The target is a RidA family protein from Cellvibrionales.

Target sequence: MANREVLPEGWTVPKGYANGVVTGIGETVYLGGQVGWTSELIFECHDFIGQAEQTLRNIRDILEAAGMGPENMVRMTWYILSRDDYLENLRPLGKVYRTILGKHYPAMSVVQVVALMESEALLEIEVTAVRAQDDNE

Starting minibinder sequence: GEARRRALVRRMRELRREAIDPSLLVWVGEWTEEADRRARQLKRDLEAVLAEAERAGVDEEDLERFRRARRNIFADIDAEEAAR

Modelled complex:
């Protein structure tokens, strides 16, 4: 059984996220929170969108290391320092997201926090993914 | 005068609010021709008001706030236009 999106009857269809995902049976990977640094732990970008791009690439790389892809994501939580930064970068963020992860929108939250533990980080993203068995297997 | 400068700041605030409206947050909606035309029109409108605000002597703190917002909000369009 593959992962599937769920939505109560009569609810508005979400755009750019899911309200719920039911997983199939398969391996689960829990990604630690990712920030916008390189694999050498260096922040090369100091703006919101640049860090978001690097963060999403780090997530994709970890998924690949787990033998998974963005289509296997079931949960994603964004911890951001500035709601205004997020909202003002929304259009370019949408493009960056689609370029790196494609049109795969897990159950999602975005919340503003007082601080992130990495002092240079403007955002941190936590992901869970499940590689579910196909119904024909 | 002062009334004019306050009106220009209000107009920039309104344009920013419209440009970051969550209805434009939709990944799919960002790629429709209608949504794209609307975003490009909002960009042009904000640029025009910013230029007028500079000429009217709007406070530099306000000008820089809206210049930054304009750069961030429309960065994808700017990159596309620079690549032409």

None of the binders described here has been made or assayed; all structures and effects on binding are predictions.

## Variant 1: E30I

The substitution E30I replaces a charged loop residue of the binder with a hydrophobic one. Glu30 has no assignable contacts, since the starting design cannot be placed on the target with confidence. With E30I in place, the target is predicted to be engaged about as well as before. The pose is still undefined, and the starting design remains the template, the best design so far and the basis for the next variant.

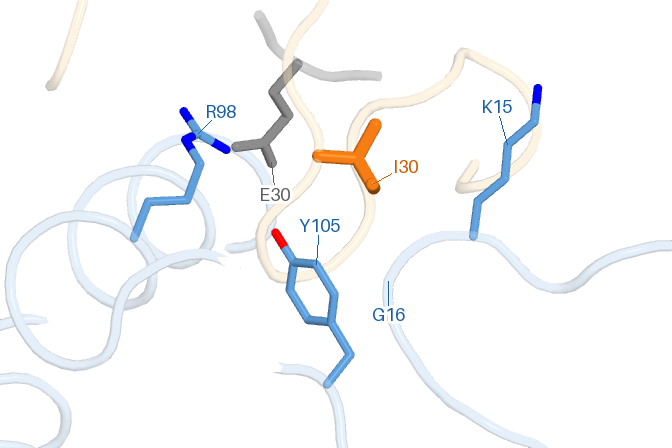
E30I, with the old side chain (gray) laid onto the new pose, the new side chain in orange, and target residues Lys15, Gly16, Arg98 and Tyr105 in blue. Here and below, any dashes link polar atoms that lie close in one sampled model; the text follows the consensus of the predictions, so the two can differ.

## Variant 2: N72R

N72R introduces a long, positively charged side chain into the binder's third helix, where Asn72 likewise has no defined partner. The model suggests that the substitution enhances recognition of the target, and the variant becomes the template. A pose now emerges in which Arg72 forms salt bridges with the target's Asp85 and Glu88 and lies against the latter. Pairing with two carboxylates probably anchors the binder in a way that the short, neutral asparagine cannot.

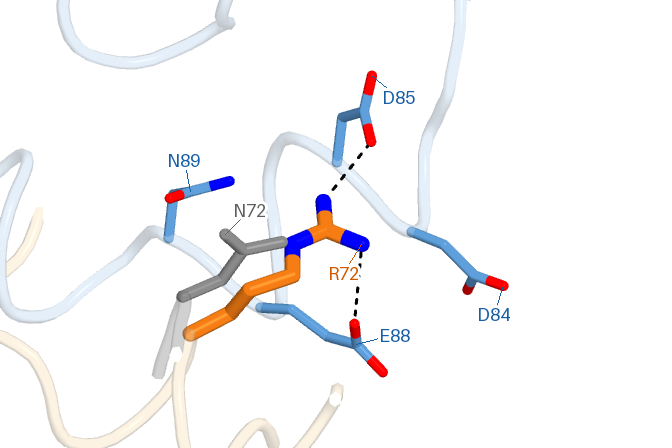
N72R beside target residues Asp84, Asp85, Glu88 and Asn89.

## Variant 3: E52L

E52L alters the binder's second helix at a glutamate that makes no persistent contact with the target. The predicted verdict on binding is a sharp deterioration, and the template is retained. The variant no longer adopts a reliable pose. Interface contacts do not explain this loss, which may mean that the template's binding mode is only marginally established.

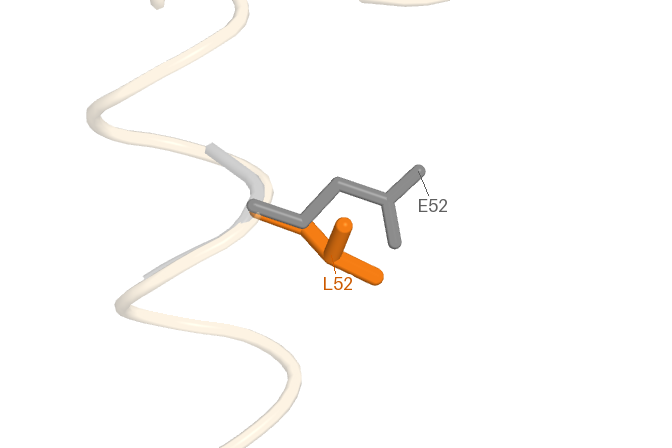
E52L, with the variant laid onto the earlier pose and no target residue near enough to draw.

## Variant 4: P22A and I73V

P22A removes a first-helix proline that rests on the target's Leu87. I73V shortens a third-helix residue that packs against the target's Glu88 and shares a backbone hydrogen bond with it. With both in place, the target is predicted to be engaged better than by the template, and both are carried forward.

Ala22 has no lasting contact, while Val73 keeps the packing but not the hydrogen bond. The pose shifts: binder Ser23 and Val26 meet target Arg91, and the Val26 backbone bonds to target Arg98. Binder Ile20, Trp27 and Val28 lose contact with target Glu88, Tyr17 and Tyr97, respectively. Removing the proline may let the helix settle differently, but this variant alone cannot separate the two substitutions.

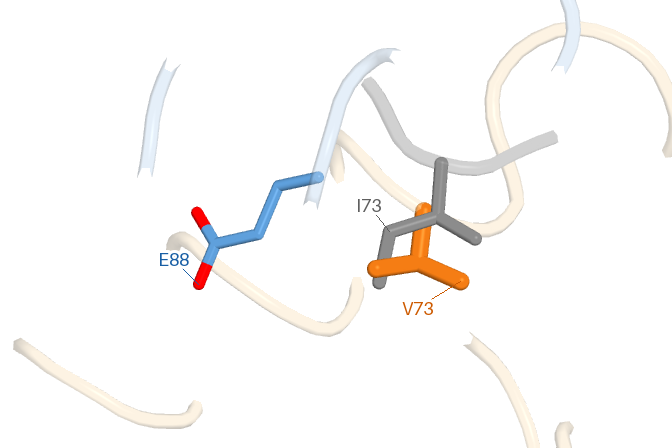
I73V beside target Glu88.

## Variant 5: W27P

W27P replaces a first-helix tryptophan that packs against the target's Leu90, Leu93, Gly94 and Tyr97. Trp27 also hydrogen-bonds to the backbone of target Gly16 and, through its own backbone, to target Arg98 and Tyr105. The model suggests that the substitution severely hinders recognition, and it is discarded. No dependable pose remains. Proline offers neither the broad indole surface nor a backbone NH and can distort a helix, so it probably dismantles a principal anchor.

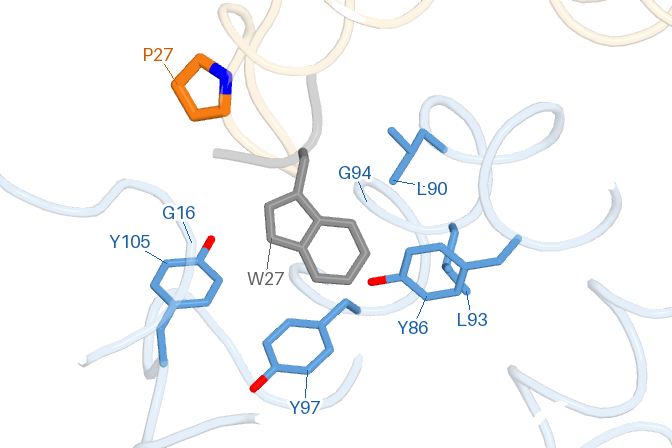
W27P laid onto the earlier pose, among target residues including Gly16, Leu90, Leu93, Tyr97 and Tyr105.

## Variant 6: I20K and R72Q

I20K puts a charge where the binder's Ile20 packs against target Leu87, and R72Q neutralizes the arginine paired with target Asp85 and Glu88. Binding is predicted to worsen, so the template is unchanged.

Lys20 finds no stable partner, and Gln72 rests on target Leu87 without salt bridges. In the shifted pose, binder Leu25, Val26 and Val28 reach target Lys15, Leu90 and Tyr105, respectively, but binder Arg16 loses its salt bridges to target Asp84 and Glu88. Weaker charge pairing and lost hydrophobic contact are both plausible causes.

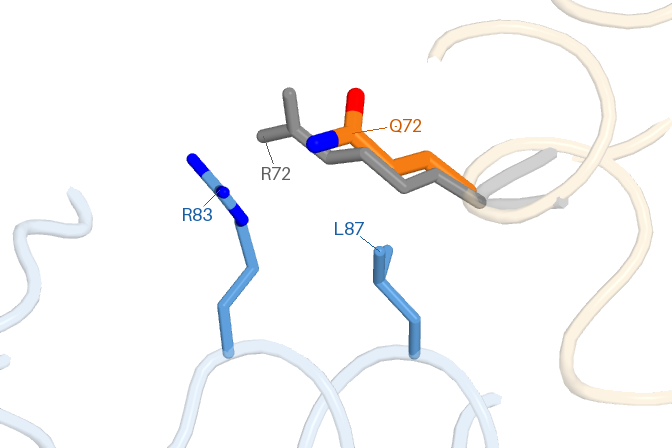
R72Q, with the old binder laid onto the new pose, near target Arg83 and Leu87.

## Variant 7: S23A

S23A removes the hydroxyl from a first-helix serine lying against the target's Arg91. With Ala23 in place, the target is predicted to be engaged less well than by the template, which keeps its serine. Alanine still packs against Arg91, so the contacts leave the decline unexplained.

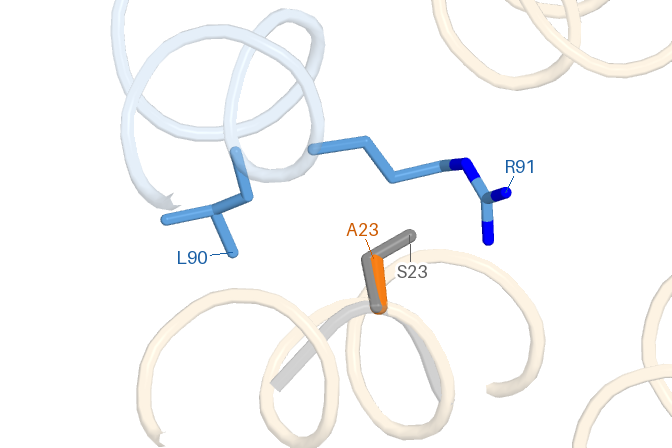
S23A beside target Leu90 and Arg91.

## Variant 8: R72Y

R72Y substitutes an aromatic ring for the binder arginine that bridges target Asp85 and Glu88. The model suggests that this greatly impairs recognition, and Arg72 is retained. The variant cannot be positioned reliably. Tyrosine is large and can donate a hydrogen bond, yet it lacks a positive charge, as do asparagine and glutamine. Charge therefore appears to matter more here than size or polarity.

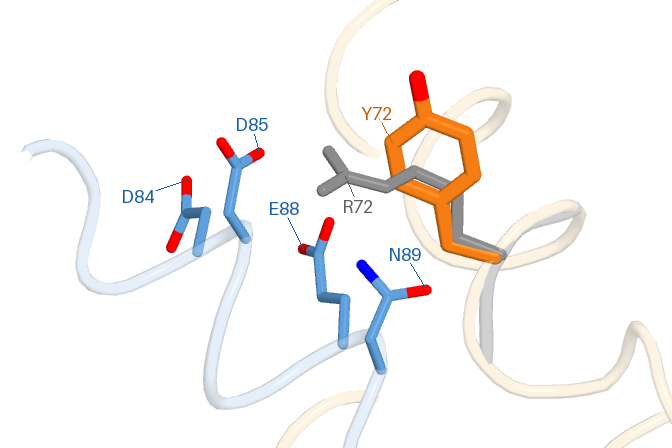
R72Y laid onto the earlier pose, near target Asp84, Asp85, Glu88 and Asn89.

## Variant 9: A69Y

A69Y enlarges a third-helix alanine that only grazes the target's Glu88. The computed verdict is much poorer binding, and the substitution is dropped. The complex loses its well-defined arrangement. A likely reason is that the ring crowds Glu88, on which binder residues 16, 72 and 73 already converge.

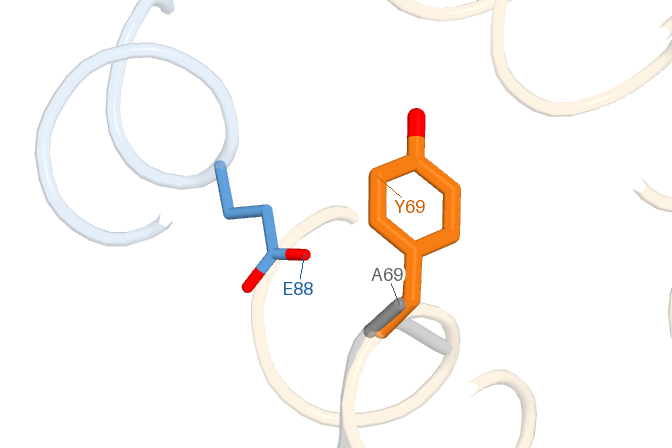
A69Y beside target Glu88.

## Variant 10: S23K and A69S

S23K places a long cationic side chain where the binder's Ser23 meets target Arg91, and A69S adds a hydroxyl to the alanine at the edge of target Glu88. With this pair in place, the target is predicted to be engaged far worse than by the template, and neither is kept. No credible pose is found. Repulsion between Lys23 and Arg91 is a reasonable suspicion, although a contribution from Ser69 cannot be excluded.

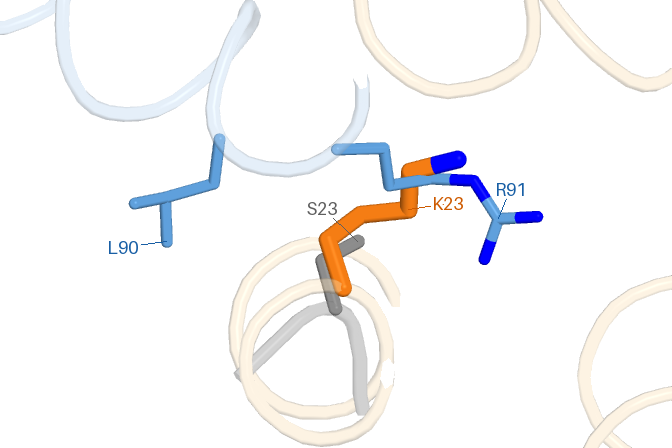
S23K laid onto the earlier pose, beside target Leu90 and Arg91.

## Variant 11: V73I

V73I restores the binder's original isoleucine where Val73 packs against target Glu88. The model suggests that this enhances recognition, and the variant becomes the template. Ile73 holds the same contact, and binder Ser23 gains one with target Leu90. The additional carbon may fit more closely against the aliphatic part of the glutamate. Because the new template differs from variant 2 only by P22A, the earlier gain in variant 4 probably comes from removing the proline.

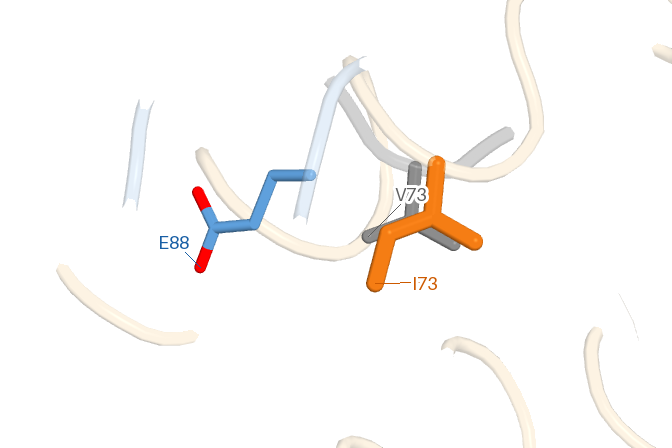
V73I beside target Glu88.

## Variant 12: V28F and A69I

V28F enlarges a first-helix valine that rests on the target's Lys15, while A69I adds bulk to the alanine bordering target Glu88. Predicted binding worsens greatly, and the template stands.

Phe28 touches target Lys15 and Gly16, and Ile69 packs against Glu88. Binder Leu24 and Arg72 also gain packing with target Leu90 and Asp85, respectively. However, binder Val26 leaves target Lys95, and the backbone of binder Trp27 loses its hydrogen bond to target Tyr105. Either larger residue could be disturbing the seating of the first helix, so added contact need not mean a better fit.

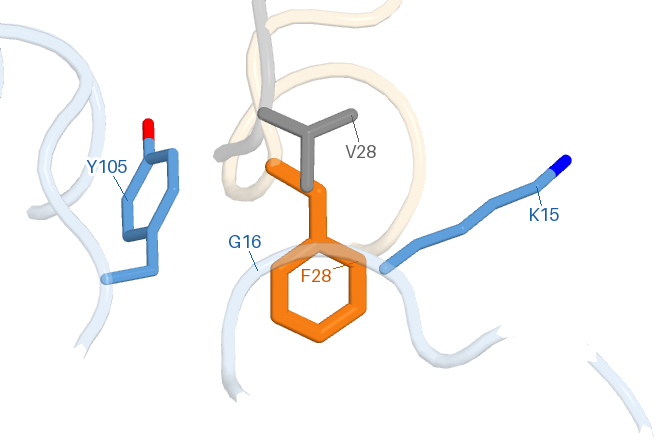
V28F beside target Lys15, Gly16 and Tyr105.

## Variant 13: E52L

E52L is now made on the current template, where the binder's Glu52 again has no consistent target contact. With it in place, the target is predicted to be engaged about as well as by the template, which is retained. Leu52 also stays clear of the target. The contrast with variant 3 suggests that the effect depends on the background, and that the present binding mode is less easily upset.

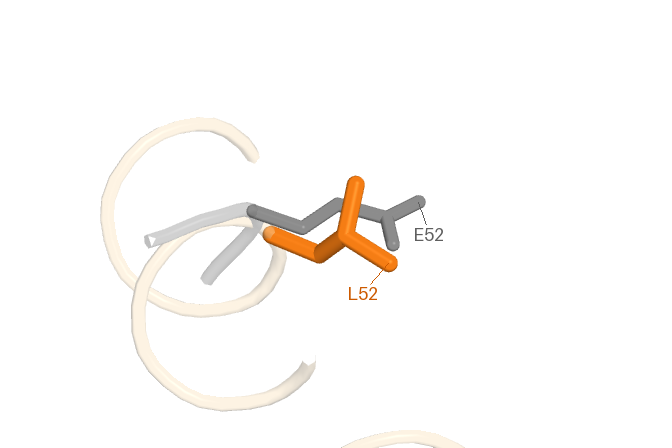
E52L, with no target residue near enough to draw.

## Variant 14: I73R

I73R introduces a positive charge where the binder's Ile73 packs against target Glu88. The model suggests that recognition is strongly hindered, and isoleucine is kept. The variant has no trustworthy pose. Although a nearby carboxylate might seem to invite arginine, this position appears to need a compact hydrophobic side chain, perhaps because binder Arg16 and Arg72 already pair with Glu88.

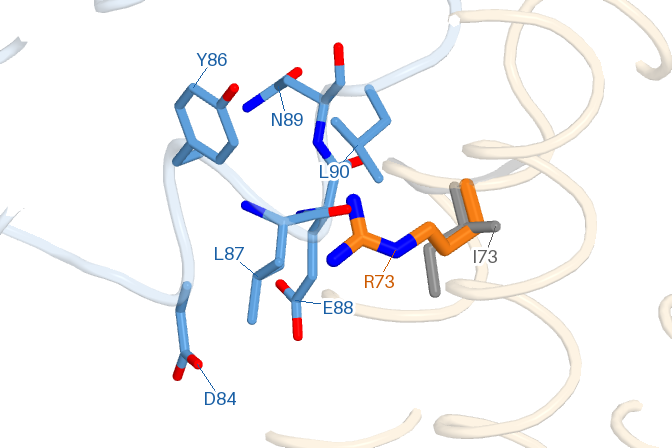
I73R laid onto the earlier pose, near target residues including Leu87, Glu88 and Leu90.

## Variant 15: L24A

L24A truncates a first-helix leucine in marginal contact with the target's Lys15. Predicted binding holds steady, and the template is unchanged. Ala24 only brushes target Leu90, which suggests that the leucine side chain contributes little in this background.

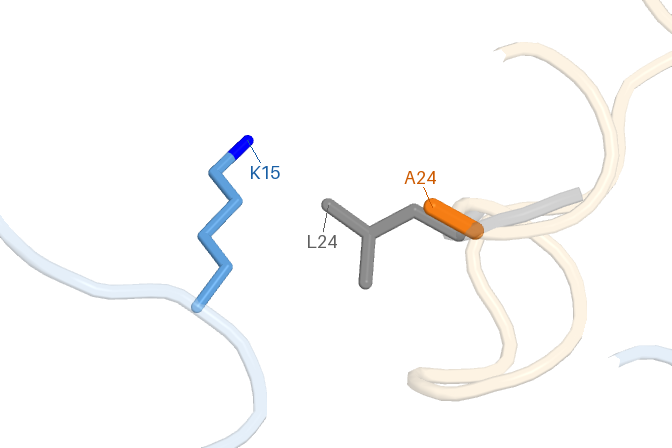
L24A near target Lys15.

## Variant 16: I77T

I77T gives a hydroxyl to a third-helix position where isoleucine only skims the target's Arg91. With Thr77 in place, the target is predicted to be engaged better than by the template, and the substitution is adopted. Thr77 hydrogen-bonds to Arg91. Binder Trp27 gains packing against target Gly16 and Leu90, while losing its backbone bond to target Arg98. Threonine keeps the branched shape of isoleucine but is probably a more suitable neighbour for a guanidinium group.

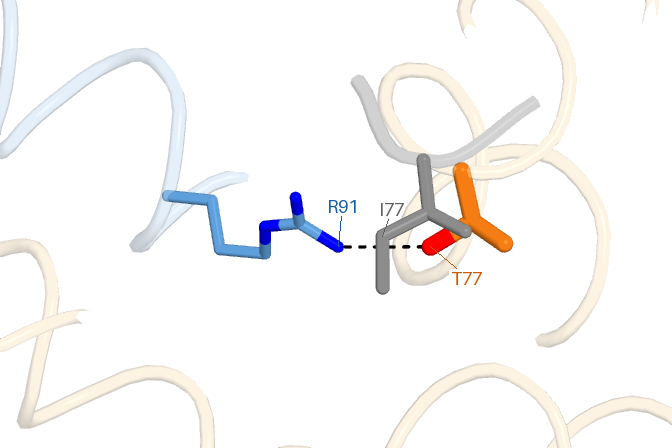
I77T beside target Arg91.

## Variant 17: A35S and E52L

A35S and E52L both alter the binder's second helix, at residues with no sustained target contact. The model suggests that the pair has essentially no effect on recognition, and neither is carried forward. Ser35 and Leu52 likewise find no regular partner, consistent with both positions lying outside the interface.

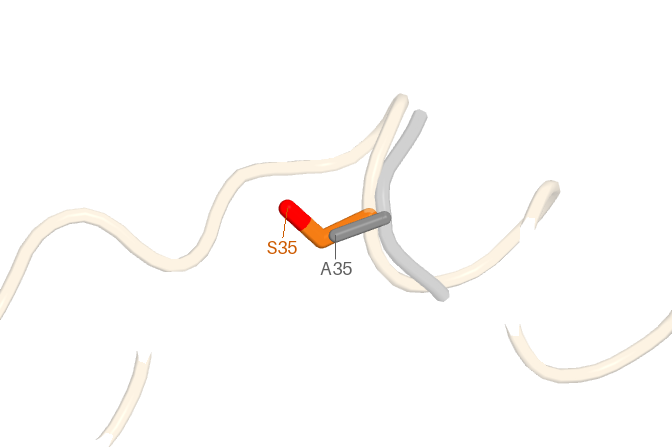
A35S, with no target residue near enough to draw.

## Variant 18: V26E

V26E places a carboxylate in the first helix, where Val26 packs against target Arg91 and Lys95 and bonds through its backbone to target Arg98. The predicted verdict is improved binding, and the variant becomes the template. Glu26 preserves these contacts and adds salt bridges to Arg91 and Arg98. Its methylene groups apparently take over the packing role of valine while its charge complements the basic patch.

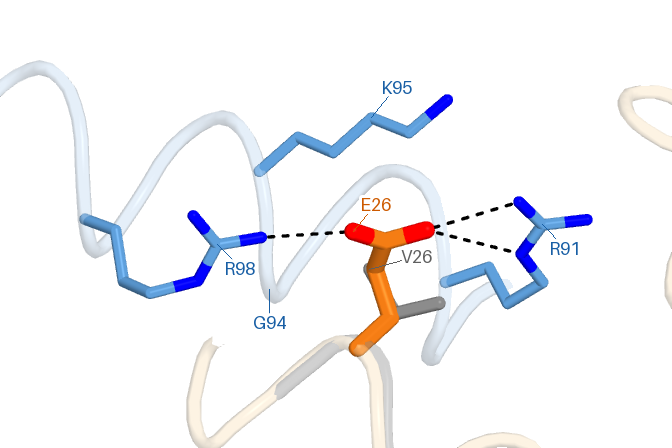
V26E among target Arg91, Gly94, Lys95 and Arg98.

## Variant 19: R16F

R16F replaces a first-helix arginine that forms salt bridges with target Asp84 and Glu88 and lies along the latter. With Phe16 in place, the target is predicted to be engaged worse than by the template, so arginine is retained. The ring makes no enduring contact. Binder Asp36 gains a salt bridge to target Arg91, and binder Arg72 packs against target Asp85, but these seem insufficient to offset the lost charge pairs.

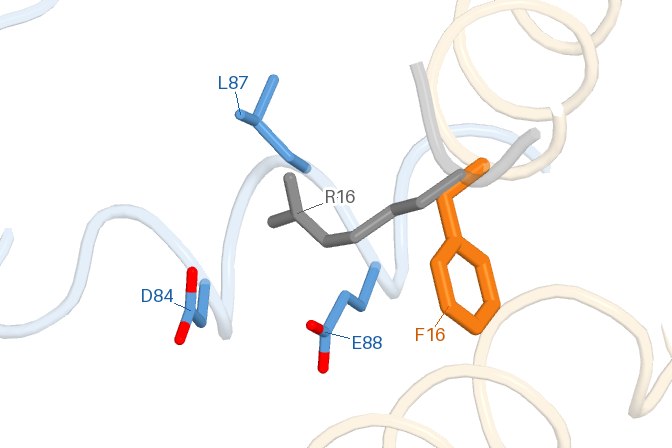
R16F near target Asp84, Leu87 and Glu88.

## What the target asks of a binder

The best design is variant 18, which carries P22A, V26E, N72R and I77T. It has a confidently modelled interface and is predicted to bind far better than the starting design.

Final sequence: GEARRRALVRRMRELRREAIDASLLEWVGEWTEEADRRARQLKRDLEAVLAEAERAGVDEEDLERFRRARRRIFADTDAEEAAR

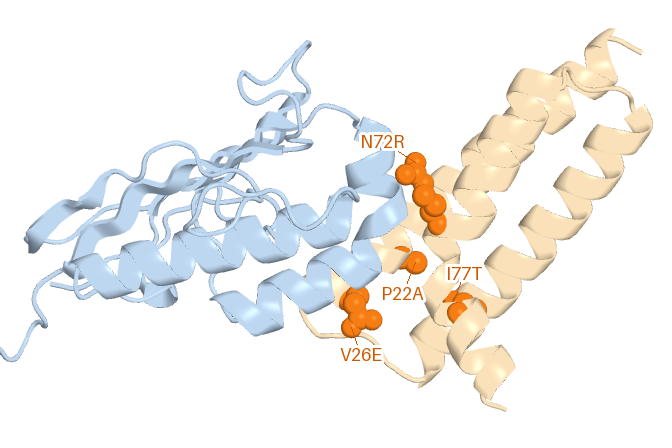
The final complex, with the target in pale blue, the binder in pale orange and the side chains that differ from the start as orange spheres.

The predictions favor a large aromatic anchor combined with matched charges. Binder Trp27 packs against target Gly16, Trp78, Leu93, Gly94, Tyr97 and Tyr105, with hydrogen bonds to Gly16 and Tyr105. The target's acidic patch calls for positive side chains: binder Arg16 pairs with Asp84 and Glu88, and binder Arg72 with Asp85 and Glu88. Its basic patch calls for carboxylates: binder Glu26 pairs with Arg91 and Arg98, and binder Asp76, never varied here, with Arg91 and Lys95.

Closer packing completes the modelled interface. Binder Ile20 meets target Leu87, Ser23 and Leu24 meet target Leu90, Val28 meets target Lys15, Trp31 meets target Arg91, and Ile73 meets target Glu88. The predictions prefer isoleucine at binder position 73, serine at 23 and alanine at 22 and 69. They also prefer threonine at 77, although its hydrogen bond is not among the final contacts.

They disfavor proline at binder positions 22 and 27, uncharged residues at 16 and 72, arginine at 73 and a bulky ring at 69. Lysine at 20 or 23 and phenylalanine at 28 are also suspect, though each appears only alongside a second substitution.